# Design review: an antibody Fv against Arabidopsis At4g17700

The target is the uncharacterized protein At4g17700 from Arabidopsis thaliana.

Target sequence: MEEYEFLVRVREAGGFDIEHLMDTKPSSCVIGCREFDNNDDYNAHIVLFARMGIHKYNMIQGTNLQLSCVEKYNYRSPRVYSAFYITLIAKDPDACNSLVTFQTRVVEEGFNMTKLSCNIARPKPGPQENAALPRHSVDLEPVDVFYKGSLPEWPPEDAFNDNI

Starting heavy (HC) and light (LC) variable domains, each numbered sequentially: VH: EVQLVESGGGVVQPGRSLRLSCSASGFTFSDYAMSWVRQAPGKGLEWVAYISYDGSNTYYPDSVKGRFTISRDNSKNTLFLQMDSLRPEDTGVYFCAREWDYEYFDYWGQGTPVTVSS VL: DIQMTQSPSSLSASVGDRVTITCRASQDISNWLTWYQQTPGKAPKLLIYDASNLQTGVPSRFSGSGSGTDYTFTISSLQPEDIATYYCQQYYNLPYTFGQGTKLQIT

Predicted structure:
Amino acid sequence: MEEYEFLVRVREAGGFDIEHLMDTKPSSCVIGCREFDNNDDYNAHIVLFARMGIHKYNMIQGTNLQLSCVEKYNYRSPRVYSAFYITLIAKDPDACNSLVTFQTRVVEEGFNMTKLSCNIARPKPGPQENAALPRHSVDLEPVDVFYKGSLPEWPPEDAFNDNI
Amino acid sequence: EVQLVESGGGVVQPGRSLRLSCSASGFTFSDYAMSWVRQAPGKGLEWVAYISYDGSNTYYPDSVKGRFTISRDNSKNTLFLQMDSLRPEDTGVYFCAREWDYEYFDYWGQGTPVTVSS
Amino acid sequence: DIQMTQSPSSLSASVGDRVTITCRASQDISNWLTWYQQTPGKAPKLLIYDASNLQTGVPSRFSGSGSGTDYTFTISSLQPEDIATYYCQQYYNLPYTFGQGTKLQIT
């Protein structure tokens, strides 16, 4: 299968639930599916990105969802950016601590730049909404644009490398 | 700063060939996929060629497939478009564009004009 | 091939007006859409990617929205420097295709 054809199938599936496509992946495609492992130092970025997606959703929707755990993530790391499709479980304190499966897409732009953007942040749609999922159209400001206090401690720089 | 400079445009007769070049600077050229996009006089934009960062994948629309060949020399930071069997409808300004790997074009050159007429 | 249809083909508005341009795809493109600005005699400039994300350095008066087949580009308060032709482009599938352009003039 040509690389472009595979990428279109990933887009048609919405990017989050692509495990069934991985047996057809061309060797030239830099795409991976990972179960989340709390003991892996490289996963500190994924937790940060998950919190950013939830924060963006809360700001826009006026909700108070809290990260409970990360379930899995898929990544695509061509040479100049990394896109992360993160599936996580959030807890809703305002709905009796009910659990919500939540999806967020976070992009890290440029190897020499720490620009992050989130372009999907939503509760996972039901089955009839899977076929060609529209991305949630939400602008994120970079963290350093709206944050005026001391920045939180970031994971080590090598944890953001896309050596996978 | 990212710079893309096209050259090699000119006036040629139908059926002839022309080779365009695009010199890149201000970024690591070998990390980026590249495309050529053209614009006929007073008309809109038309994508005409794609090449992956290492040159291993190329794609063309049907309007130019078999006549145009995109290539790159990463050691010289240069993108090329070989245009064979040129037709009057190939007339336009040709832009090279840096792209986000099968996605959108974030930087464009200023273009080089190509005129195909008898 | 995915056809992109822009509306209107041209329009005139006054400084300070809200301007809206639409782009319709011949099939669902799932927000894989850009908006470009091309001033006369110059190369296109990226304004918006992924249908709604503002490129770095682009003024906040520009915005994009939409989903599925129908997309909208908005200038909230038109400025004199916004005289240009605006193009949408889909990148859902090859070939990449552009709308025919909308020429914006200021009265």

All structures and binding outcomes here are computational predictions, not measurements.

## Variant 1: HC glutamate 103 to leucine, LC tryptophan 32 to tyrosine, LC asparagine 53 to aspartate

In the starting design, HC Glu103 hydrogen-bonds to target Tyr81, LC Trp32 rests against target Arg11, and LC Asn53 grazes target Asn119. The modelled interface deteriorates sharply, and the start remains the running best. No reliable binding pose emerges. Losing the polar glutamate may matter, but the three substitutions cannot be separated.

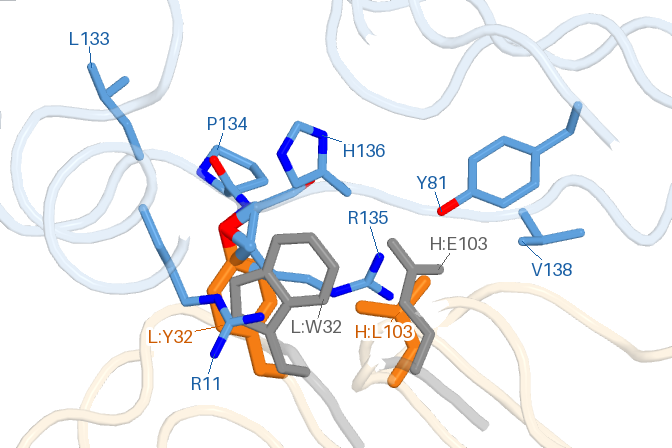
LC tryptophan 32 to tyrosine and HC glutamate 103 to leucine near target Arg11 and Tyr81, with old side chains gray, new ones orange and target residues blue. These views use one predicted model apiece and draw its polar contacts as dashes; the text counts only contacts that most of the models share.

## Variant 2: LC tryptophan 32 to tyrosine, asparagine 93 to arginine, tyrosine 96 to phenylalanine

LC Trp32 lies against target Arg11 and LC Asn93 against target Val8, while LC Tyr96 has no lasting contact. The modelled interface holds level, so nothing is kept. LC Tyr32 still meets target Arg11, suggesting that a smaller ring suffices. LC Arg93 forms a salt bridge to target Glu12, with no net benefit for the set.

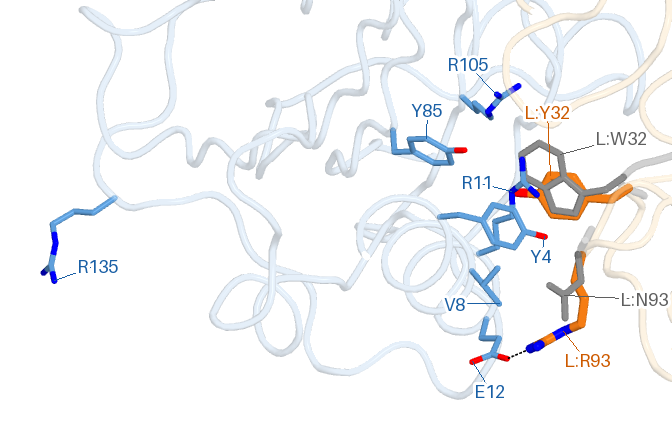
LC tryptophan 32 to tyrosine and asparagine 93 to arginine, with target Val8, Arg11 and Glu12.

## Variant 3: LC tyrosine 92 to tryptophan

LC Tyr92 hydrogen-bonds through its backbone to target Arg11. With tryptophan the modelled interface improves, giving a new running best. LC Trp92 keeps that bond and also packs against the arginine, so its broader ring may help in this setting. Elsewhere, HC Asp101 gains contact with target Tyr81, while HC Tyr102 and LC Tyr91 lose backbone bonds to target Arg11.

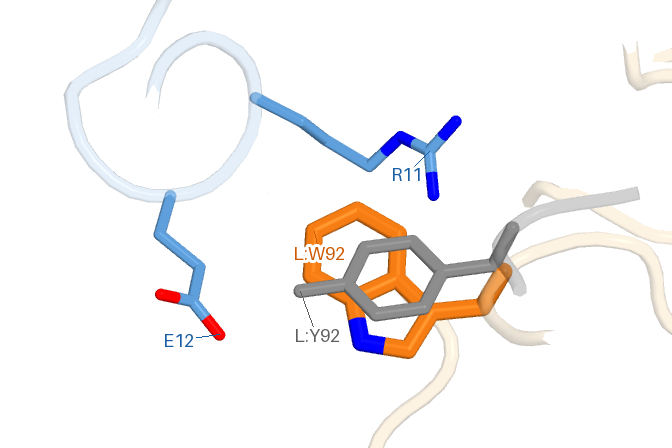
LC tyrosine 92 to tryptophan, beside target Arg11 and Glu12.

## Variant 4: HC glutamate 103 to aspartate, LC tryptophan 92 to tyrosine

HC Glu103 now lacks a steady partner, and LC Trp92 engages target Arg11. A large deterioration of the modelled interface follows, and both substitutions are dropped. No dependable pose is found. Only HC Asp103 distinguishes this variant from the start, which suggests that glutamate's extra reach matters even when the charge is preserved.

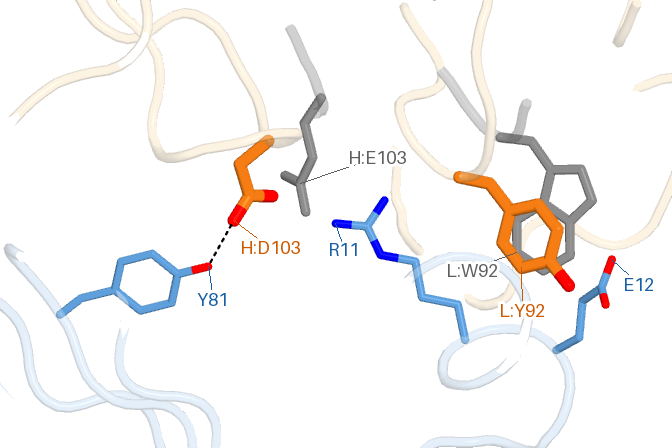
LC tryptophan 92 to tyrosine and HC glutamate 103 to aspartate, with target Arg11 and Tyr81.

## Variant 5: HC tyrosine 104 to tryptophan, LC tryptophans 32 and 92 to tyrosine

HC Tyr104 makes no consistent contact. Both LC tryptophans touch target Arg11, and LC Trp32 also meets target Arg135. The modelled interface deteriorates, leaving the running best in place. The pose shifts, HC Trp104 only brushes target Glu109, and LC Tyr32 misses target Arg135. Reduced aromatic coverage or added HC bulk could be responsible.

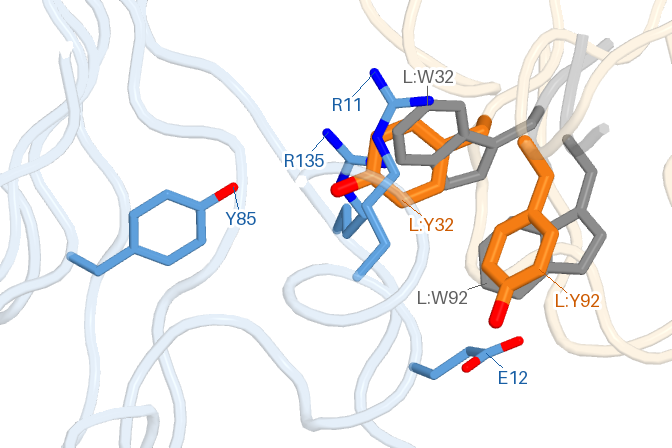
LC tryptophans 32 and 92 to tyrosine, near target Arg11 and Arg135.

## Variant 6: HC tyrosine 59 to arginine, LC tryptophans 32 and 92 to tyrosine

HC Tyr59 packs against target Tyr4 and bonds to its backbone, while the LC tryptophans together cover target Arg11 and Arg135. Here the modelled interface deteriorates severely, and the variant is set aside. It has no convincing pose. Because variants 2 and 5 hold a pose with both LC tyrosines, suspicion falls on replacing the HC ring with a flexible, charged chain.

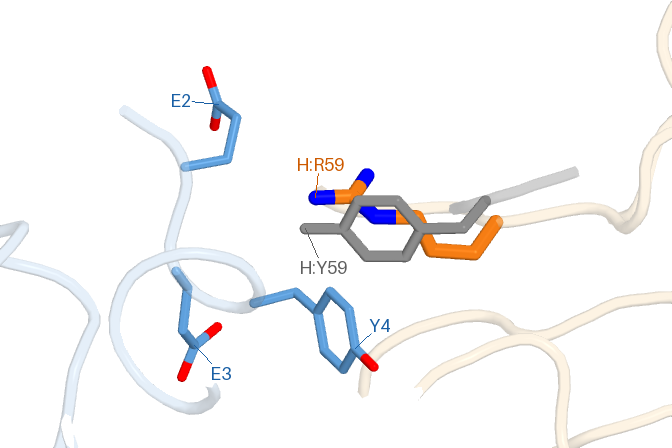
HC tyrosine 59 to arginine, beside target Glu2, Glu3 and Tyr4.

## Variant 7: HC serine 52 to lysine, LC serine 30 to tyrosine, LC tryptophan 32 to tyrosine

Neither serine steadily touches the target, whereas LC Trp32 contacts target Arg11 and Arg135. The modelled interface improves, and all three substitutions enter the running best.

HC Lys52 forms a salt bridge with target Glu3 and bonds to the backbone of target Ser28. LC Tyr30 lies along target Ala132, Leu133 and Pro134, pairing backbone to backbone with target Arg135. LC Tyr32 retains both arginine contacts and adds a hydrogen bond to target Arg135. Longer side chains reaching unused surface probably explain the gain, though no substitution is isolated.

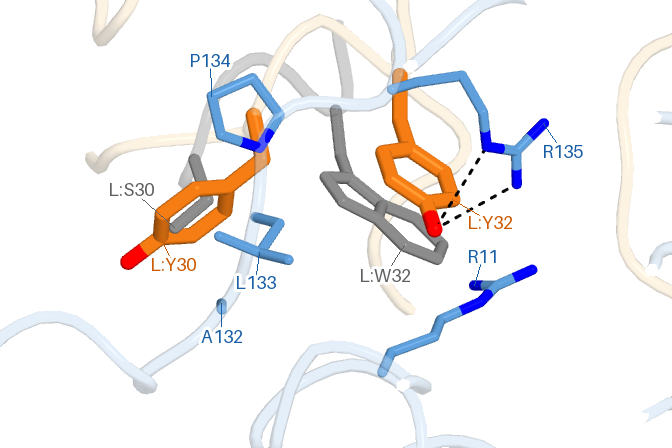
LC serine 30 and tryptophan 32 to tyrosine, with target Arg11 and Ala132 through Arg135.

## Variant 8: HC threonine 58 to lysine, HC proline 61 to alanine, LC tryptophan 92 to tyrosine

HC Thr58 and framework residue HC Pro61 have no regular target partners. LC Trp92 touches target Arg11, Glu12 and Ala132. The modelled interface neither improves nor deteriorates appreciably, so the running best stands. The new HC residues remain unengaged. In a shifted pose, LC Tyr92 packs against target Val8 and Arg11, perhaps replacing what tryptophan supplies.

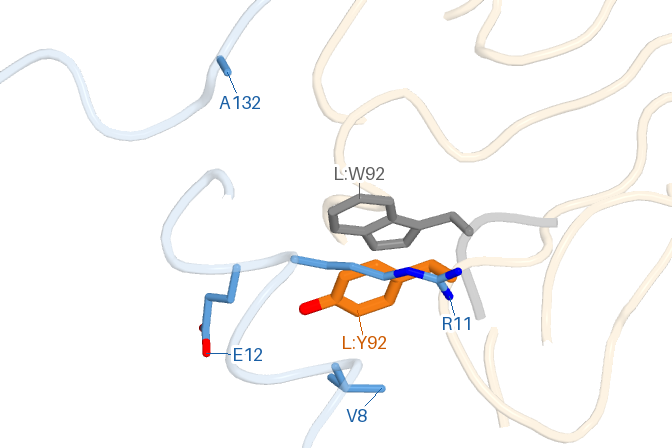
LC tryptophan 92 to tyrosine, among target Val8, Arg11, Glu12 and Ala132.

## Variant 9: HC tyrosine 32 to tryptophan, LC tryptophan 92 to tyrosine

HC Tyr32 sits against target Val80, and LC Trp92 against target Arg11, Glu12 and Ala132. Exchanging the rings leaves the modelled interface about even, and neither is retained. HC Trp32 meets the same valine, which may offer little more surface to cover. LC Tyr92 bonds through its backbone to target Tyr4 and Arg11.

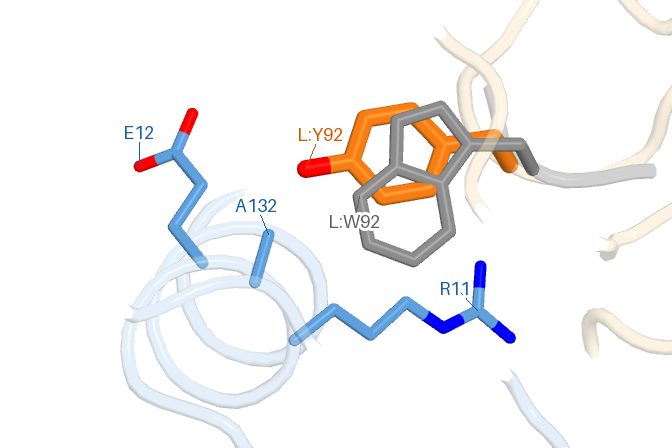
LC tryptophan 92 to tyrosine, near target Arg11, Glu12 and Ala132.

## Variant 10: HC serine 30 to glutamine, LC tyrosine 32 to aspartate

HC Ser30 skims target Arg79. LC Tyr32 packs against target Arg11 and Arg135, hydrogen-bonding to the latter. The modelled interface deteriorates greatly, and the pair is discarded. No credible pose remains. Aspartate complements arginine's charge, but these arginines may need a ring's flat face to lie against. A contribution from HC Gln30 cannot be excluded.

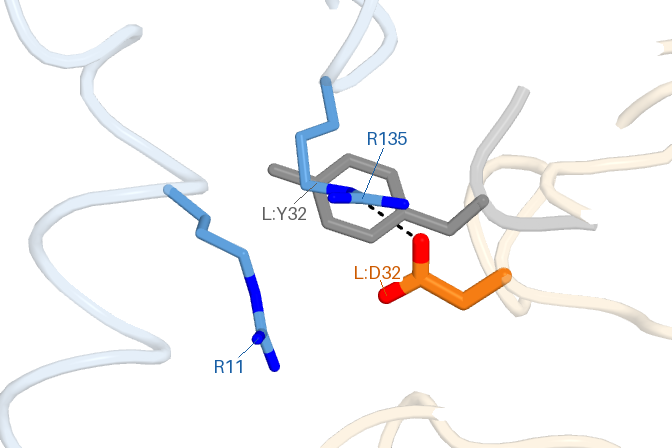
LC tyrosine 32 to aspartate, with target Arg11 and Arg135.

## Variant 11: HC tryptophan 100 to arginine, LC asparagine 53 to tyrosine

HC Trp100 leans on target Tyr81 and Glu109, while LC Asn53 just reaches target His136. The modelled interface improves slightly, and both substitutions carry forward. HC Arg100 packs along target Val80 and Tyr81 and forms a salt bridge with target Glu109. LC Tyr53 only grazes target Asn119, Leu140 and Pro142. Pairing a charge while preserving packing is a plausible benefit, although neither substitution is tested alone.

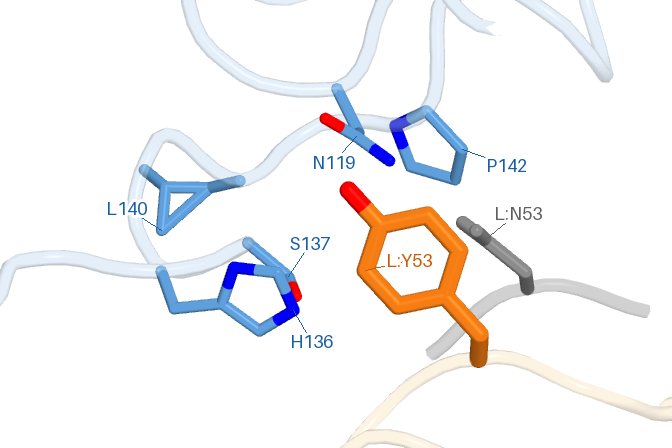
LC asparagine 53 to tyrosine, near target Asn119, His136, Leu140 and Pro142.

## Variant 12: HC tyrosine 32 to tryptophan

HC Tyr32 contacts target Val80. The modelled interface fares much the same, so tyrosine stays. Tryptophan finds only that valine, suggesting again that a larger ring has little to add here.

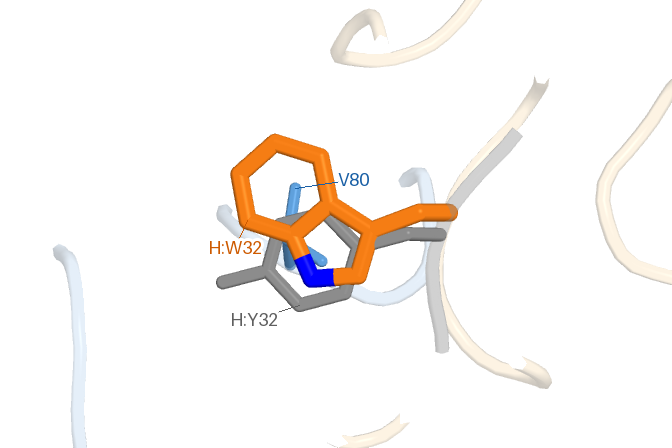
HC tyrosine 32 to tryptophan, beside target Val80.

## Variant 13: HC threonine 58 to lysine, LC tryptophan 92 to tyrosine

HC Thr58 has no stable contact, and LC Trp92 covers target Arg11 and Glu12. No clear change registers in the modelled interface, and the running best continues. HC Lys58 finds no partner. LC Tyr92 keeps the backbone bond to target Arg11 and packs against it and target Val8, apparently an even trade.

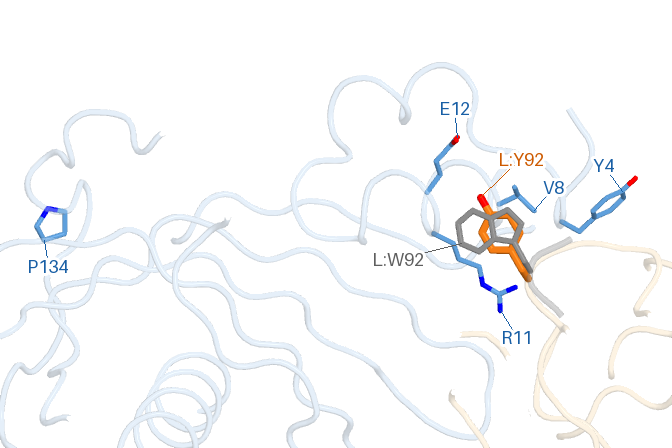
LC tryptophan 92 to tyrosine, with target Val8, Arg11 and Glu12.

## Variant 14: LC tryptophan 92 to tyrosine

LC Trp92, resting against target Arg11 and Glu12, now changes alone. The modelled interface holds steady, and tryptophan remains. LC Tyr92 again meets target Val8 and Arg11 with its backbone bond intact. Tryptophan's advantage in variant 3 therefore seems to depend on context, perhaps fading once LC Tyr30 and other additions support the interface.

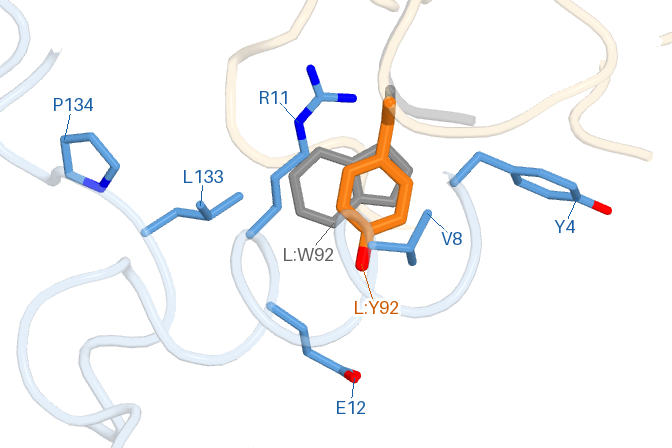
LC tryptophan 92 to tyrosine, among target Tyr4, Val8, Arg11 and Glu12.

## Variant 15: LC tyrosine 32 to histidine

LC Tyr32 packs against target Arg11 in the running best. Histidine gives a comparable modelled interface and is not adopted. Its ring settles against target Arg135 instead, consistent with a position that accepts several kinds of aromatic side chain.

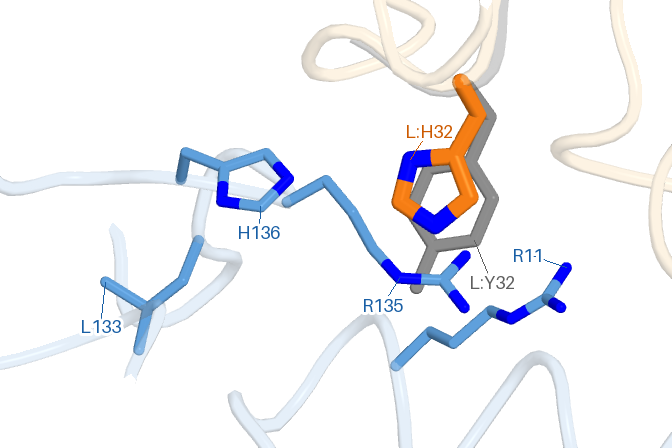
LC tyrosine 32 to histidine, near target Arg11 and Arg135.

## Variant 16: HC aspartate 54 to glutamate

HC Asp54 makes no persistent target contact. A slight improvement in the modelled interface makes this variant the running best. HC Glu54 just reaches target Arg79, which gains a bond to the HC Ser30 backbone and loses its salt bridge with HC Asp31. The longer acid may attract the arginine, but these contacts do not clearly explain the gain.

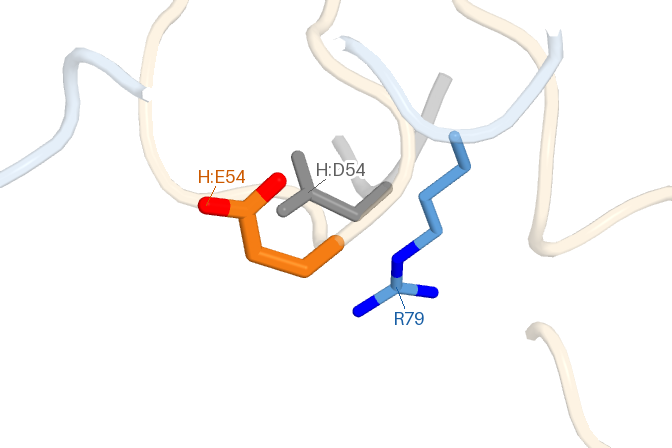
HC aspartate 54 to glutamate, beside target Arg79.

## Variant 17: HC tyrosine 59 to leucine

HC Tyr59 packs against target Glu2 and Tyr4 and hydrogen-bonds to target Glu2 and the backbone of target Glu3. With leucine the modelled interface deteriorates, so tyrosine is kept. HC Leu59 preserves only the packing against target Tyr4. Hydrophobic contact alone seems unable to replace a ring bearing a hydroxyl.

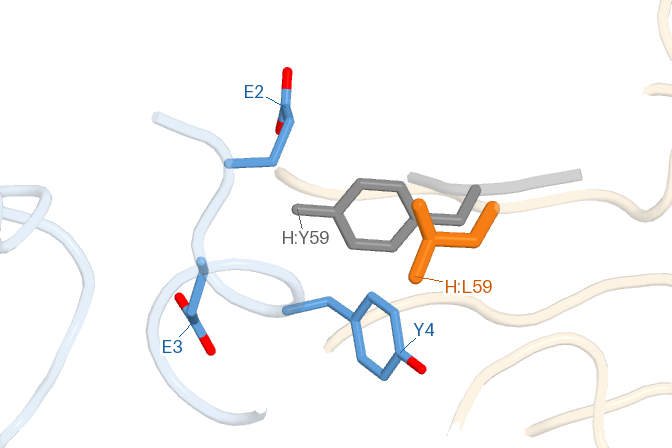
HC tyrosine 59 to leucine, with target Glu2, Glu3 and Tyr4.

## The substitutions carried forward

Variant 16 is the overall best, carrying HC Lys52, Glu54 and Arg100 with LC Tyr30, Tyr32, Tyr53 and Trp92. Its modelled interface improves greatly on the start, though confidence in that interface is moderate.

Final design: VH: EVQLVESGGGVVQPGRSLRLSCSASGFTFSDYAMSWVRQAPGKGLEWVAYIKYEGSNTYYPDSVKGRFTISRDNSKNTLFLQMDSLRPEDTGVYFCARERDYEYFDYWGQGTPVTVSS VL: DIQMTQSPSSLSASVGDRVTITCRASQDIYNYLTWYQQTPGKAPKLLIYDASYLQTGVPSRFSGSGSGTDYTFTISSLQPEDIATYYCQQYWNLPYTFGQGTKLQIT

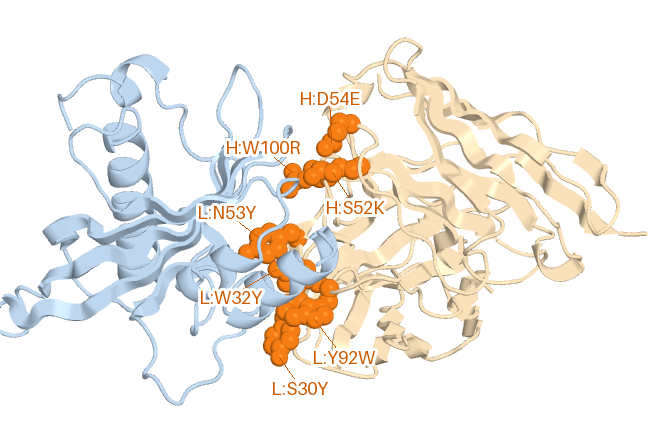
The final complex, with the target pale blue, the binder pale orange and side chains that differ from the start as orange spheres.

Around target Arg11 and the loop from Ala132 to His136, the predictions favor aromatic LC residues. LC Tyr30 covers the loop, LC position 32 accepts tryptophan, tyrosine or histidine, and LC position 92 takes tryptophan or, in later designs, tyrosine. Backbone bonds from LC Tyr91, LC Trp92 and HC Tyr102 also hold target Arg11.

At the target's acidic N-terminus, they favor packing combined with polar bonds, supplied by HC Lys52, Tyr59 and Tyr102. Elsewhere the preferred design matches charges: HC Arg100 with target Glu109, HC Asp101 with target Arg76, and HC Glu103 and LC Asp50 with target Arg135. Several of these residues arrive in groups or are never varied, so their individual worth is uncertain.

Extra bulk at HC position 32 and lysine at HC position 58 show no predicted benefit. The predictions argue against removing the tyrosine at HC position 59 and, on evidence from combined substitutions, against shortening or neutralizing HC Glu103 or trading the ring at LC position 32 for a small acid.